Side-chain swaps in a minibinder against a PemK/MazF family toxin

The target was a type II toxin-antitoxin system PemK/MazF family toxin from Sporosarcina sp. BP05.

Target sequence: GRIVNVNYGENVGFEKNLTRPSIIVSVDSSNQSSGNVLVIPMTKKTNKAKGSRPFRLLKSQYLLLKSNYTGLAFDSVVQCEDIRSVSKARLGDLLDTVTEEDMKEIDKRLSYIIGL

Starting binder sequence: QAPLLFSRPLSGEEAYERYKIAVMLLQYFIALLRREIREAGRDVERLERRLRRAQEMYEYYRRKYEAAARARRQ

Predicted complex (target, then binder):
Amino acid sequence: GRIVNVNYGENVGFEKNLTRPSIIVSVDSSNQSSGNVLVIPMTKKTNKAKGSRPFRLLKSQYLLLKSNYTGLAFDSVVQCEDIRSVSKARLGDLLDTVTEEDMKEIDKRLSYIIGL
Amino acid sequence: QAPLLFSRPLSGEEAYERYKIAVMLLQYFIALLRREIREAGRDVERLERRLRRAQEMYEYYRRKYEAAARARRQ
């Protein structure tokens, strides 16, 4: 589970403001898809508590604490419900690597997403 | 009742994208579960049931993905 910047814009390499930190869900790529990878976008924890509503995680979501990740500027909510397949060309800088403990929790949310 | 990934009706291109995600995610889980079964000596019956279910789901969505890919090219 590497954490990388991913460009979600229409044109690869031209849209600087549509880049978000995301978690790569890896498979053995030597036997399978040659150009695409699954990614899970993250958003700031503060985006989930704006206005009068208290902070709440959906069942499909998981919180990563910036205190555990030097590569994250903010406490970040992993939004597994927004999982996407993107071209490897959209992957940018490596920010960090998800801990084994946190990846187990993310795997549970992904299992929930697909109904496994 | 439907998994969250398919909780609402999908049209053409969106259906193609969602079936592609399902195939890739199930490949990830099949690999993960095979490793866990090999390494773990307990709860084998439970893990085998999950593996069989994942394999059945993979075949179902693989057929849907291939059909959507063919339709997308026409």
């Amino acid at each position: 589970g590497r954490i990388v910047n991913v460009n979600y814009g229409e044109n690869v390499g031209f849209e600087k403001n549509l880049t978000r930190p995301s978690i790569i869900v890896s498979v053995d790529s030597s036997n399978q898809s040659s150009g695409n990878v699954l990614v899970i976008p993250m958003t700031k924890k503060t985006n989930k508590a704006k206005g009068s509503r208290p902070f709440r995680l959906l069942k499909s979501q998981y919180l990563l604490l910036k205190s555990n990740y030097t590569g994250l500027a903010f406490d970040s909510v992993v939004q597994c419900e927004d999982i996407r397949s993107v071209s490897k060309a959209r992957l940018g800088d490596l920010l960090d690597t998800v801990t084994e403990e946190d990846m187990k929790e993310i795997d549970k949310r992904l299992s929930y997403i697909i109904g496994l | 009742q439907a998994p969250l990934l398919f909780s609402r009706p999908l049209s053409g291109e969106e259906a193609y994208e969602r079936y592609k995600i399902a195939v890739m995610l199930l490949q990830y889980f099949i690999a993960l579960l095979r490793r866990e079964i090999r390494e773990a000596g307990r709860d084998v019956e439970r893990l085998e049931r999950r593996l069989r279910r994942a394999q059945e789901m993979y075949e179902y969505y693989r057929r849907k993905y291939e059909a959507a890919a063919r339709a997308r090219r026409q």

All structures and binding changes were computed predictions, not laboratory measurements.

The first mutant paired Leu26→Lys with Phe29→Leu and was predicted to destabilize the complex relative to the starting design, which remained the baseline. Both positions lay in the binder's first helix. Leu26 had rested against the target's Ile114, whereas lysine found no lasting partner. Phe29 had spread across the target's Asp107, Leu110, Ser111 and Leu116, but the smaller leucine reached only Leu110. Either loss of nonpolar contact could have been responsible.

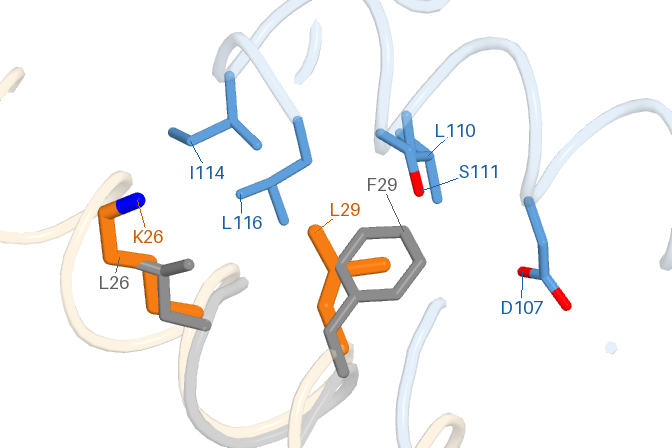
Leu26→Lys and Phe29→Leu beside the target's Asp107, Leu110, Ser111, Ile114 and Leu116, with old side chains in gray, new ones in orange and target residues in blue. Throughout, dashed lines are the polar contacts of just the one model drawn; only those that persist from model to model count as bonds in the text.

Leu4→Ile, in the binder's N-terminal loop, left predicted stability essentially unchanged and was not adopted. Like leucine, isoleucine lay against the target's Ile113 and made a backbone-to-backbone hydrogen bond with it, and it also reached the target's Tyr112. A main-chain bond does not require one particular side chain, which may explain the tolerance.

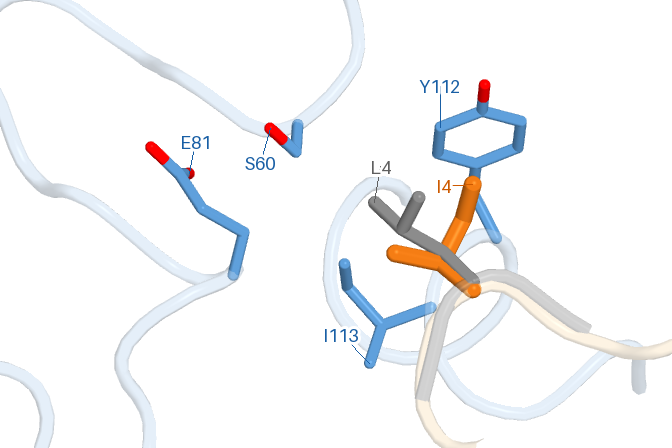
Leu4→Ile with the target's Ser60, Glu81, Tyr112 and Ile113.

Leu5→Met together with Leu33→Gln was also predicted to be about neutral, so the baseline stood. Methionine kept the loop's backbone hydrogen bond and packing with the target's Ile113 and extended to Ile114. In the first helix, Leu33 had only grazed the target's Leu116, so little was given up when glutamine made no steady contact.

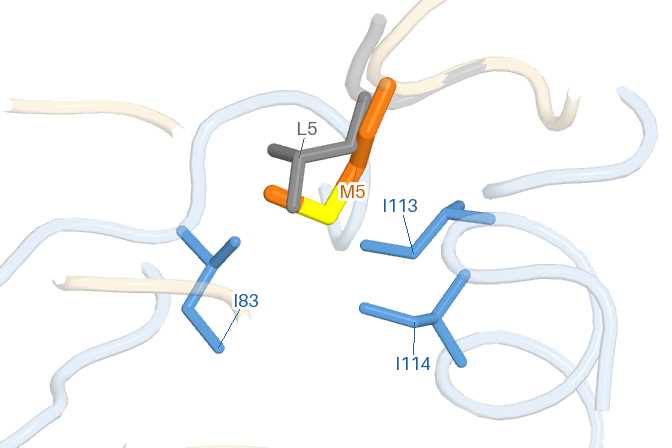
Leu5→Met with the target's Ile83, Ile113 and Ile114.

With Arg53→Thr, in the binder's second helix, the model predicted no real change in stability, and arginine was retained. It had donated a hydrogen bond to the backbone of the target's Gly115 and leaned on Leu116. The much shorter threonine kept only the Leu116 contact, suggesting that this hydrogen bond was dispensable.

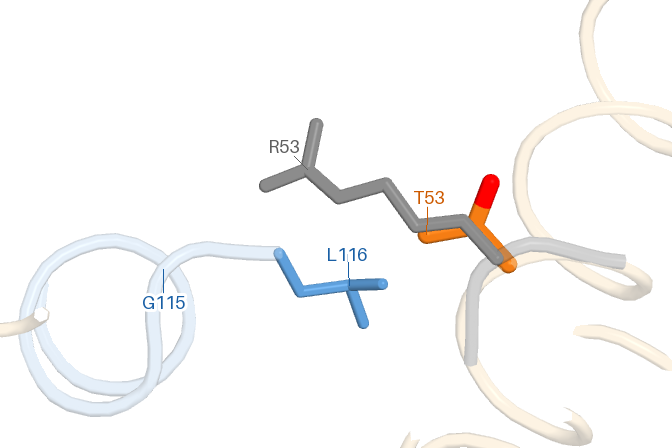
Arg53→Thr with the target's Gly115 and Leu116.

The combination of Met24→Leu and Phe29→Met was predicted neither to stabilize nor to destabilize the complex appreciably, and it was set aside. Met24, in the first helix, had lain along the target's strand at Asn36, Val37 and Leu38, while leucine met only Leu38. Methionine at binder position 29 held on to the target's Ser111 and Leu116 but let go of Asp107 and Leu110. The binder's Leu25 picked up the target's Ile113, so modest repacking may have offset the losses.

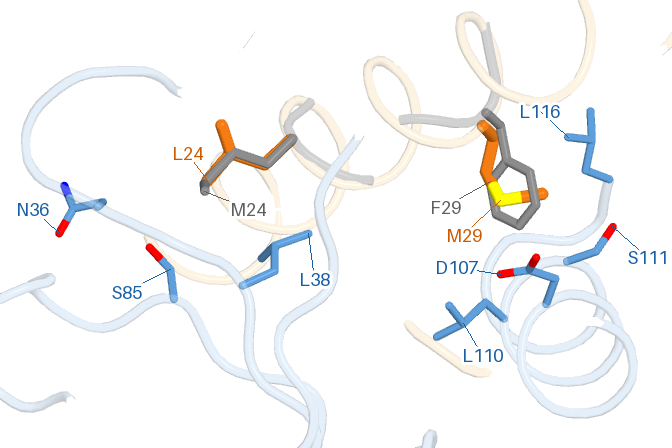
Met24→Leu and Phe29→Met with the target's Asn36, Leu38, Asp107, Leu110, Ser111 and Leu116.

Ala22→Ser with Tyr28→Glu, both in the first helix, was predicted to destabilize the complex severely and was dropped. The binder could no longer be placed on the target with confidence, so no new contacts could be read. Ala22 had merely brushed the target's Ile114. Tyr28 had covered the target's Val25, Ser26 and Val27 and hydrogen-bonded to Asp107. Glutamate would remove the ring and bring a negative charge near that aspartate, a plausible cause, although the serine's share was unknown.

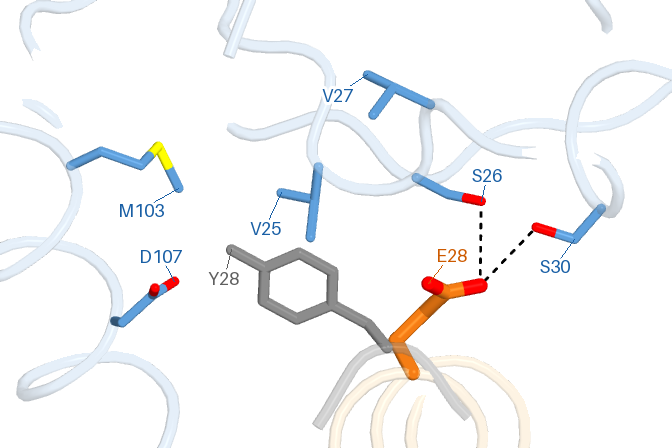
Tyr28→Glu with the target's Val25, Ser26, Val27 and Asp107.

Tyr28→Val, made alone, was predicted to destabilize the complex, and the baseline kept its tyrosine. Valine touched only the target's Ser26, giving up Val25, Val27 and the hydrogen bond to Asp107. A short nonpolar side chain apparently could not bridge the target's loop and helix as the hydroxyl-tipped ring had.

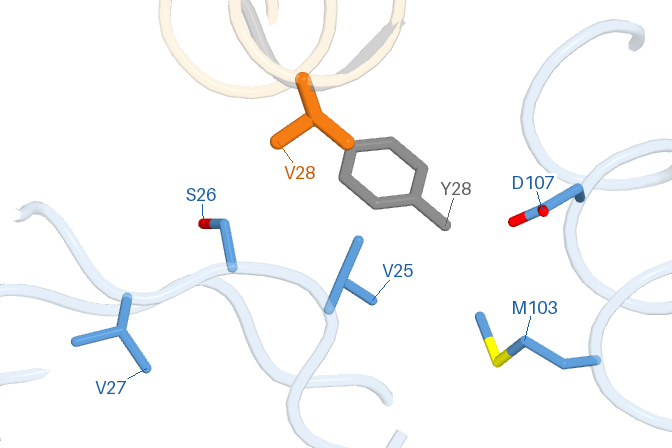
Tyr28→Val with the target's Val25, Ser26, Val27 and Asp107.

For Tyr28→Leu the predicted destabilization was large, and this mutant too was discarded. No reliable binding mode emerged, leaving no contacts to explain why leucine fared worse than valine. Glutamate, valine and leucine all lacked both the flat ring and the hydroxyl that reached the target's Asp107, so the position probably needed one or both of those features.

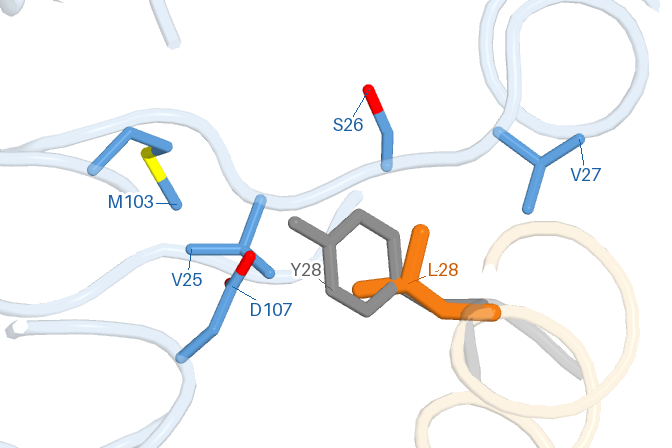
Tyr28→Leu with the target's Val25, Ser26, Val27 and Asp107.

Leu25→Asn was predicted to destabilize the complex greatly, and the starting design remained the baseline. From the first helix, Leu25 had nestled among the target's Leu38, Ile83, Leu110 and Ile114, a wholly hydrophobic cluster. With asparagine, the binder's placement became uncertain. Burying an amide costs its hydrogen bonds to water, and these aliphatic side chains could offer none in return, which likely accounted for the result.

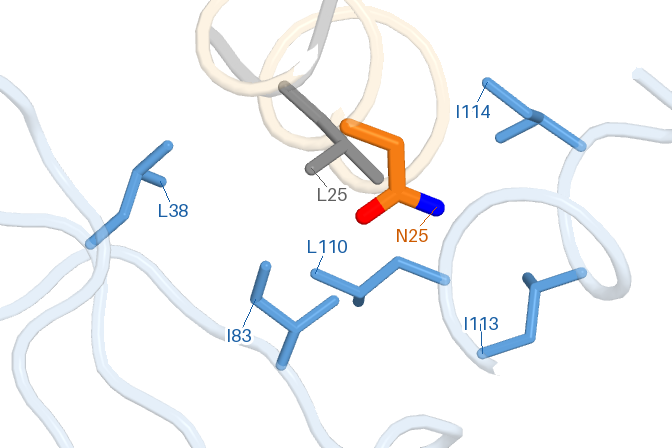
Leu25→Asn with the target's Leu38, Ile83, Leu110, Ile113 and Ile114.

Glu17→Gln combined with Asp43→Gly was predicted to stabilize the complex strongly, and this mutant became the baseline. Glu17, in the first helix, had made no lasting contact, and glutamine only skimmed the target's Ser85. Binder position 43, in the loop between the helices, stayed off the target before and after. The contacts did not explain so large a gain. Each swap removed a negative charge, and glycine may have eased the turn, but neither swap was tested alone.

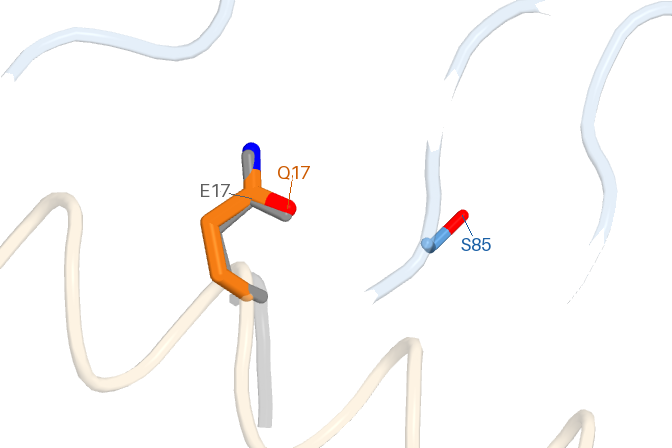
Glu17→Gln with the target's Ser85.

Against this new baseline, Phe6→Leu plus Met57→Lys was predicted to destabilize the complex sharply and was not kept. Phe6, in the N-terminal loop, had been in faint contact with the target's Ile114, and leucine lost even that. Met57, in the second helix, had packed against the target's Ile114 and Leu116, whereas lysine only grazed these and Gly115. A charged group would suit that nonpolar surface poorly, though the paired swaps left the cause open.

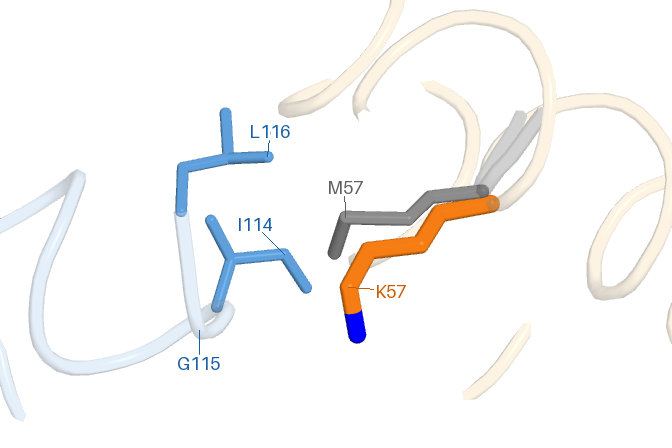
Met57→Lys with the target's Ile114, Gly115 and Leu116.

Destabilization was also predicted for Leu26→His, so leucine stayed. Histidine still lay against the target's Ile114, and the binder's Phe29 now reached that residue too. However, the binder's Met57 came away from the target's Ile114 and Leu116, and its Leu5 stopped packing against Ile113. The polar ring seemed to disturb its neighbors' fit. Together with the earlier lysine mutant, this suggested a preference for a nonpolar side chain at position 26.

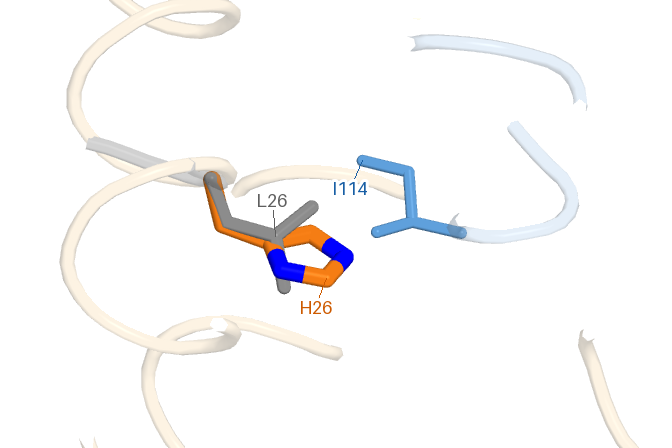
Leu26→His with the target's Ile114.

Lys20→Asn was predicted to stabilize the complex and joined Gln17 and Gly43 in the baseline. Lysine, in the first helix, had simply rested against Ser85 on a target strand, while asparagine formed a hydrogen bond with it. A short, neutral amide can donate or accept such a bond and has less flexibility to lose on binding. That apparently outweighed the loss of contact between the binder's Met24 and the same serine.

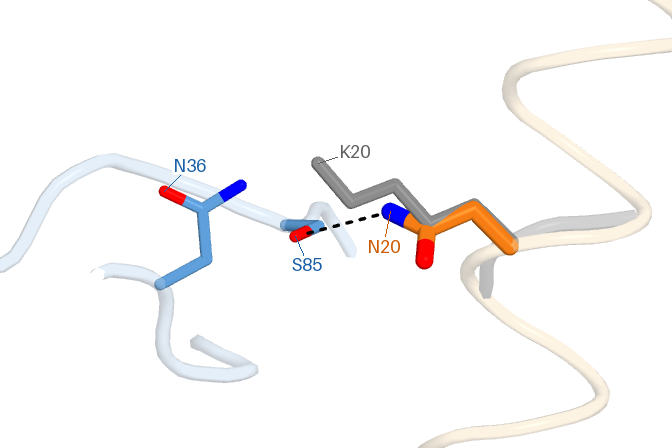
Lys20→Asn with the target's Asn36 and Ser85.

The mutant carrying Phe29→Leu and Arg53→Lys was predicted to destabilize the complex and did not replace the baseline. Lysine reproduced arginine's hydrogen bond to the target's Gly115 backbone and its packing against Leu116. Leucine kept the target's Leu110 and Leu116 but fell short of Asp107 and Ser111, and the binder's Arg50 lost its hydrogen bond to Ser111. The contacts pointed toward position 29, without separating the two swaps.

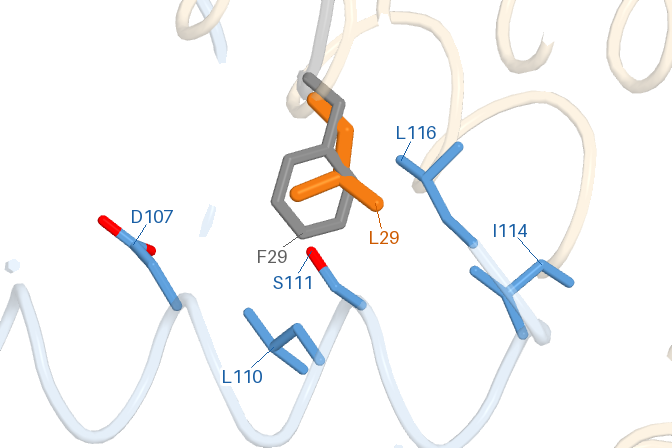
Phe29→Leu with the target's Asp107, Leu110, Ser111, Ile114 and Leu116.

Pairing Phe29→Leu with Met57→Lys brought a large predicted destabilization, and the baseline again held. Leu29 touched only the target's Leu110. Lys57 lay against the target's Gly115 and Leu116 but no longer met Ile114. Both helices had thus given up nonpolar contact around the target's C-terminal end, which may explain the size of the effect.

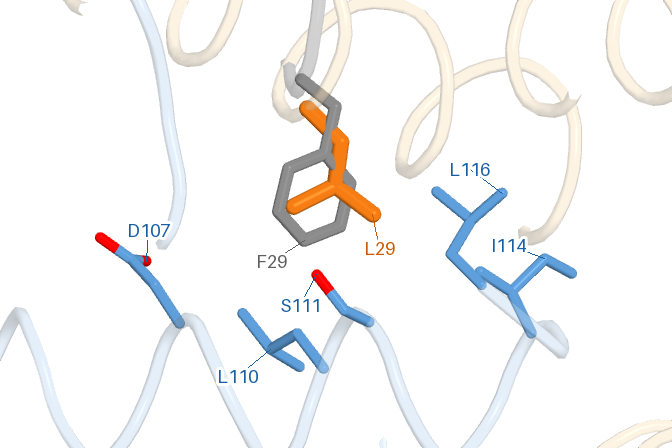
Phe29→Leu with the target's Asp107, Leu110, Ser111, Ile114 and Leu116.

On its own, Phe29→Leu was predicted to destabilize the complex, and it was not carried forward. Leucine again retained the target's Leu110 and Leu116 while missing Asp107 and Ser111, and the binder's Leu25 shifted from the target's Ile83 toward Ile113. Since methionine had been tolerated here alongside Met24→Leu, reach may have mattered more than aromaticity: phenylalanine and methionine both extended to Ser111. The milder outcome than in the preceding mutant also indicated that Met57→Lys had added a cost of its own there.

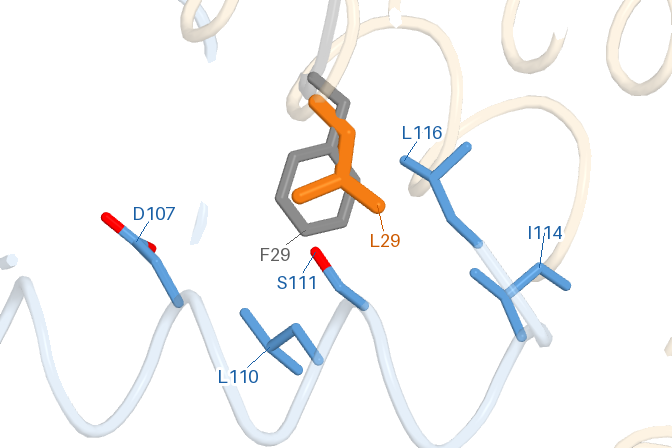
Phe29→Leu with the target's Asp107, Leu110, Ser111, Ile114 and Leu116.

Asn20→Lys with Arg53→Lys was predicted to destabilize the complex, leaving the baseline as it was. The restored Lys20 lay against the target's Asn36 and Ser85 but lacked the hydrogen bond to the serine. Lys53 once more preserved arginine's contacts with the target's Gly115 and Leu116. Undoing the earlier gain at position 20 was the likelier cause, especially as position 53 had tolerated threonine.

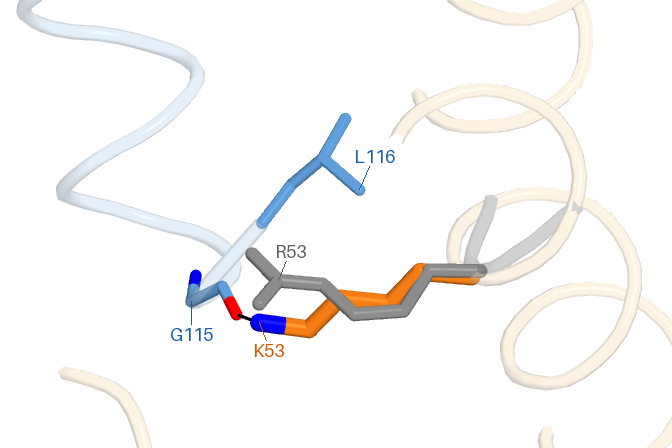
Arg53→Lys with the target's Gly115 and Leu116.

Leu10→Met, in the binder's N-terminal loop, was predicted to destabilize the complex despite its conservative chemistry, and it was dropped. Neither side chain made steady contact with the target, so the interface offered no explanation. An effect on the loop's own conformation was possible.

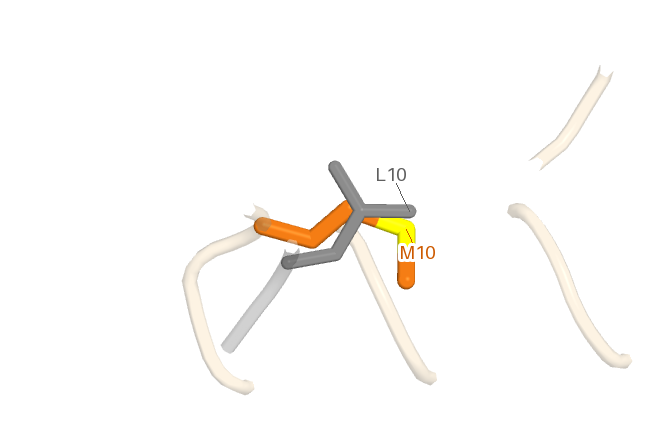
Leu10→Met, with no target residue close enough to draw.

Ala2→Ile together with Ala71→Glu was likewise predicted to destabilize the complex and was not adopted. Position 2, in the N-terminal loop, and position 71, near the end of the second helix, had no lasting target contact before or after. The binder's Ala31 lost its contact with the target's Val27, but that did not clearly account for the result.

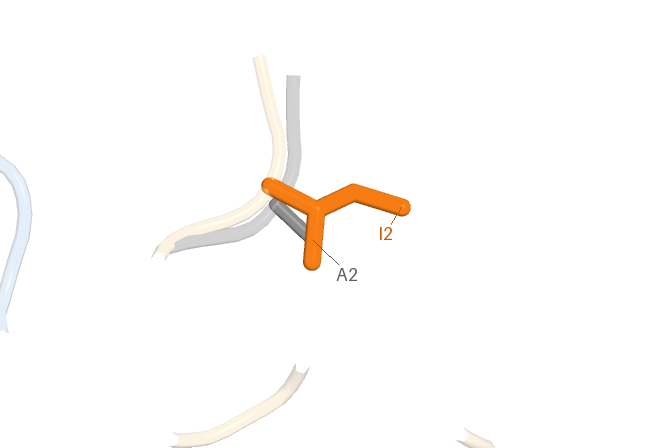
Ala2→Ile, with no target residue near enough to show.

The best design overall was the baseline carrying Glu17→Gln, Lys20→Asn and Asp43→Gly. It was predicted to form a much more stable complex than the starting design, with a confidently modelled interface.

Final binder sequence: QAPLLFSRPLSGEEAYQRYNIAVMLLQYFIALLRREIREAGRGVERLERRLRRAQEMYEYYRRKYEAAARARRQ

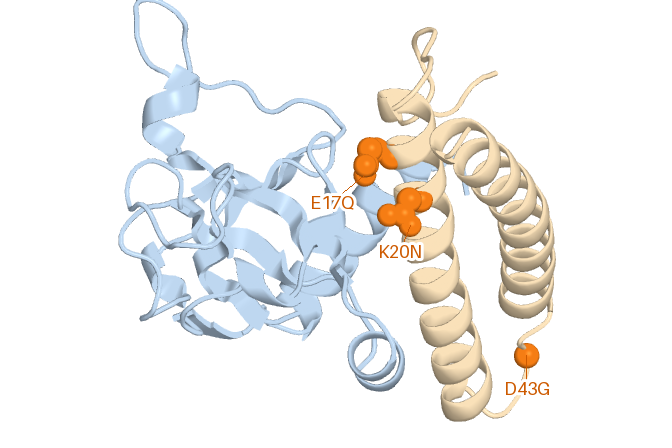
The whole final complex, with the target in pale blue, the binder in pale orange and the side chains that differ from the start as orange spheres.

Overall, the predictions favored a binder that covered the target's hydrophobic surface and made well-placed hydrogen bonds around it. In the first helix, that meant leucine at position 25 among the target's Leu38, Ile83, Leu110 and Ile114, and tyrosine at 28 spanning the target's Val25 loop and Asp107. They also favored a far-reaching nonpolar residue such as phenylalanine at binder position 29, leucine at 26 against the target's Ile114, and methionine at 57 over the target's Ile114 and Leu116. The binder's Ile21 packed against the target's Leu38, Ile83 and Arg84 but was never varied.

Around this core, the predictions preferred asparagine at binder position 20 for its hydrogen bond to the target's Ser85, and favored Gln17 and Gly43 as a pair. Binder positions 4 and 5 accepted similar hydrophobic residues while keeping their backbone bonds to the target's Ile113, and position 53 accepted threonine. The changes the predictions disfavored were polar or charged side chains at binder positions 25, 26 and 57, loss of Tyr28, and leucine at 29. Even swaps away from the interface could carry a predicted cost.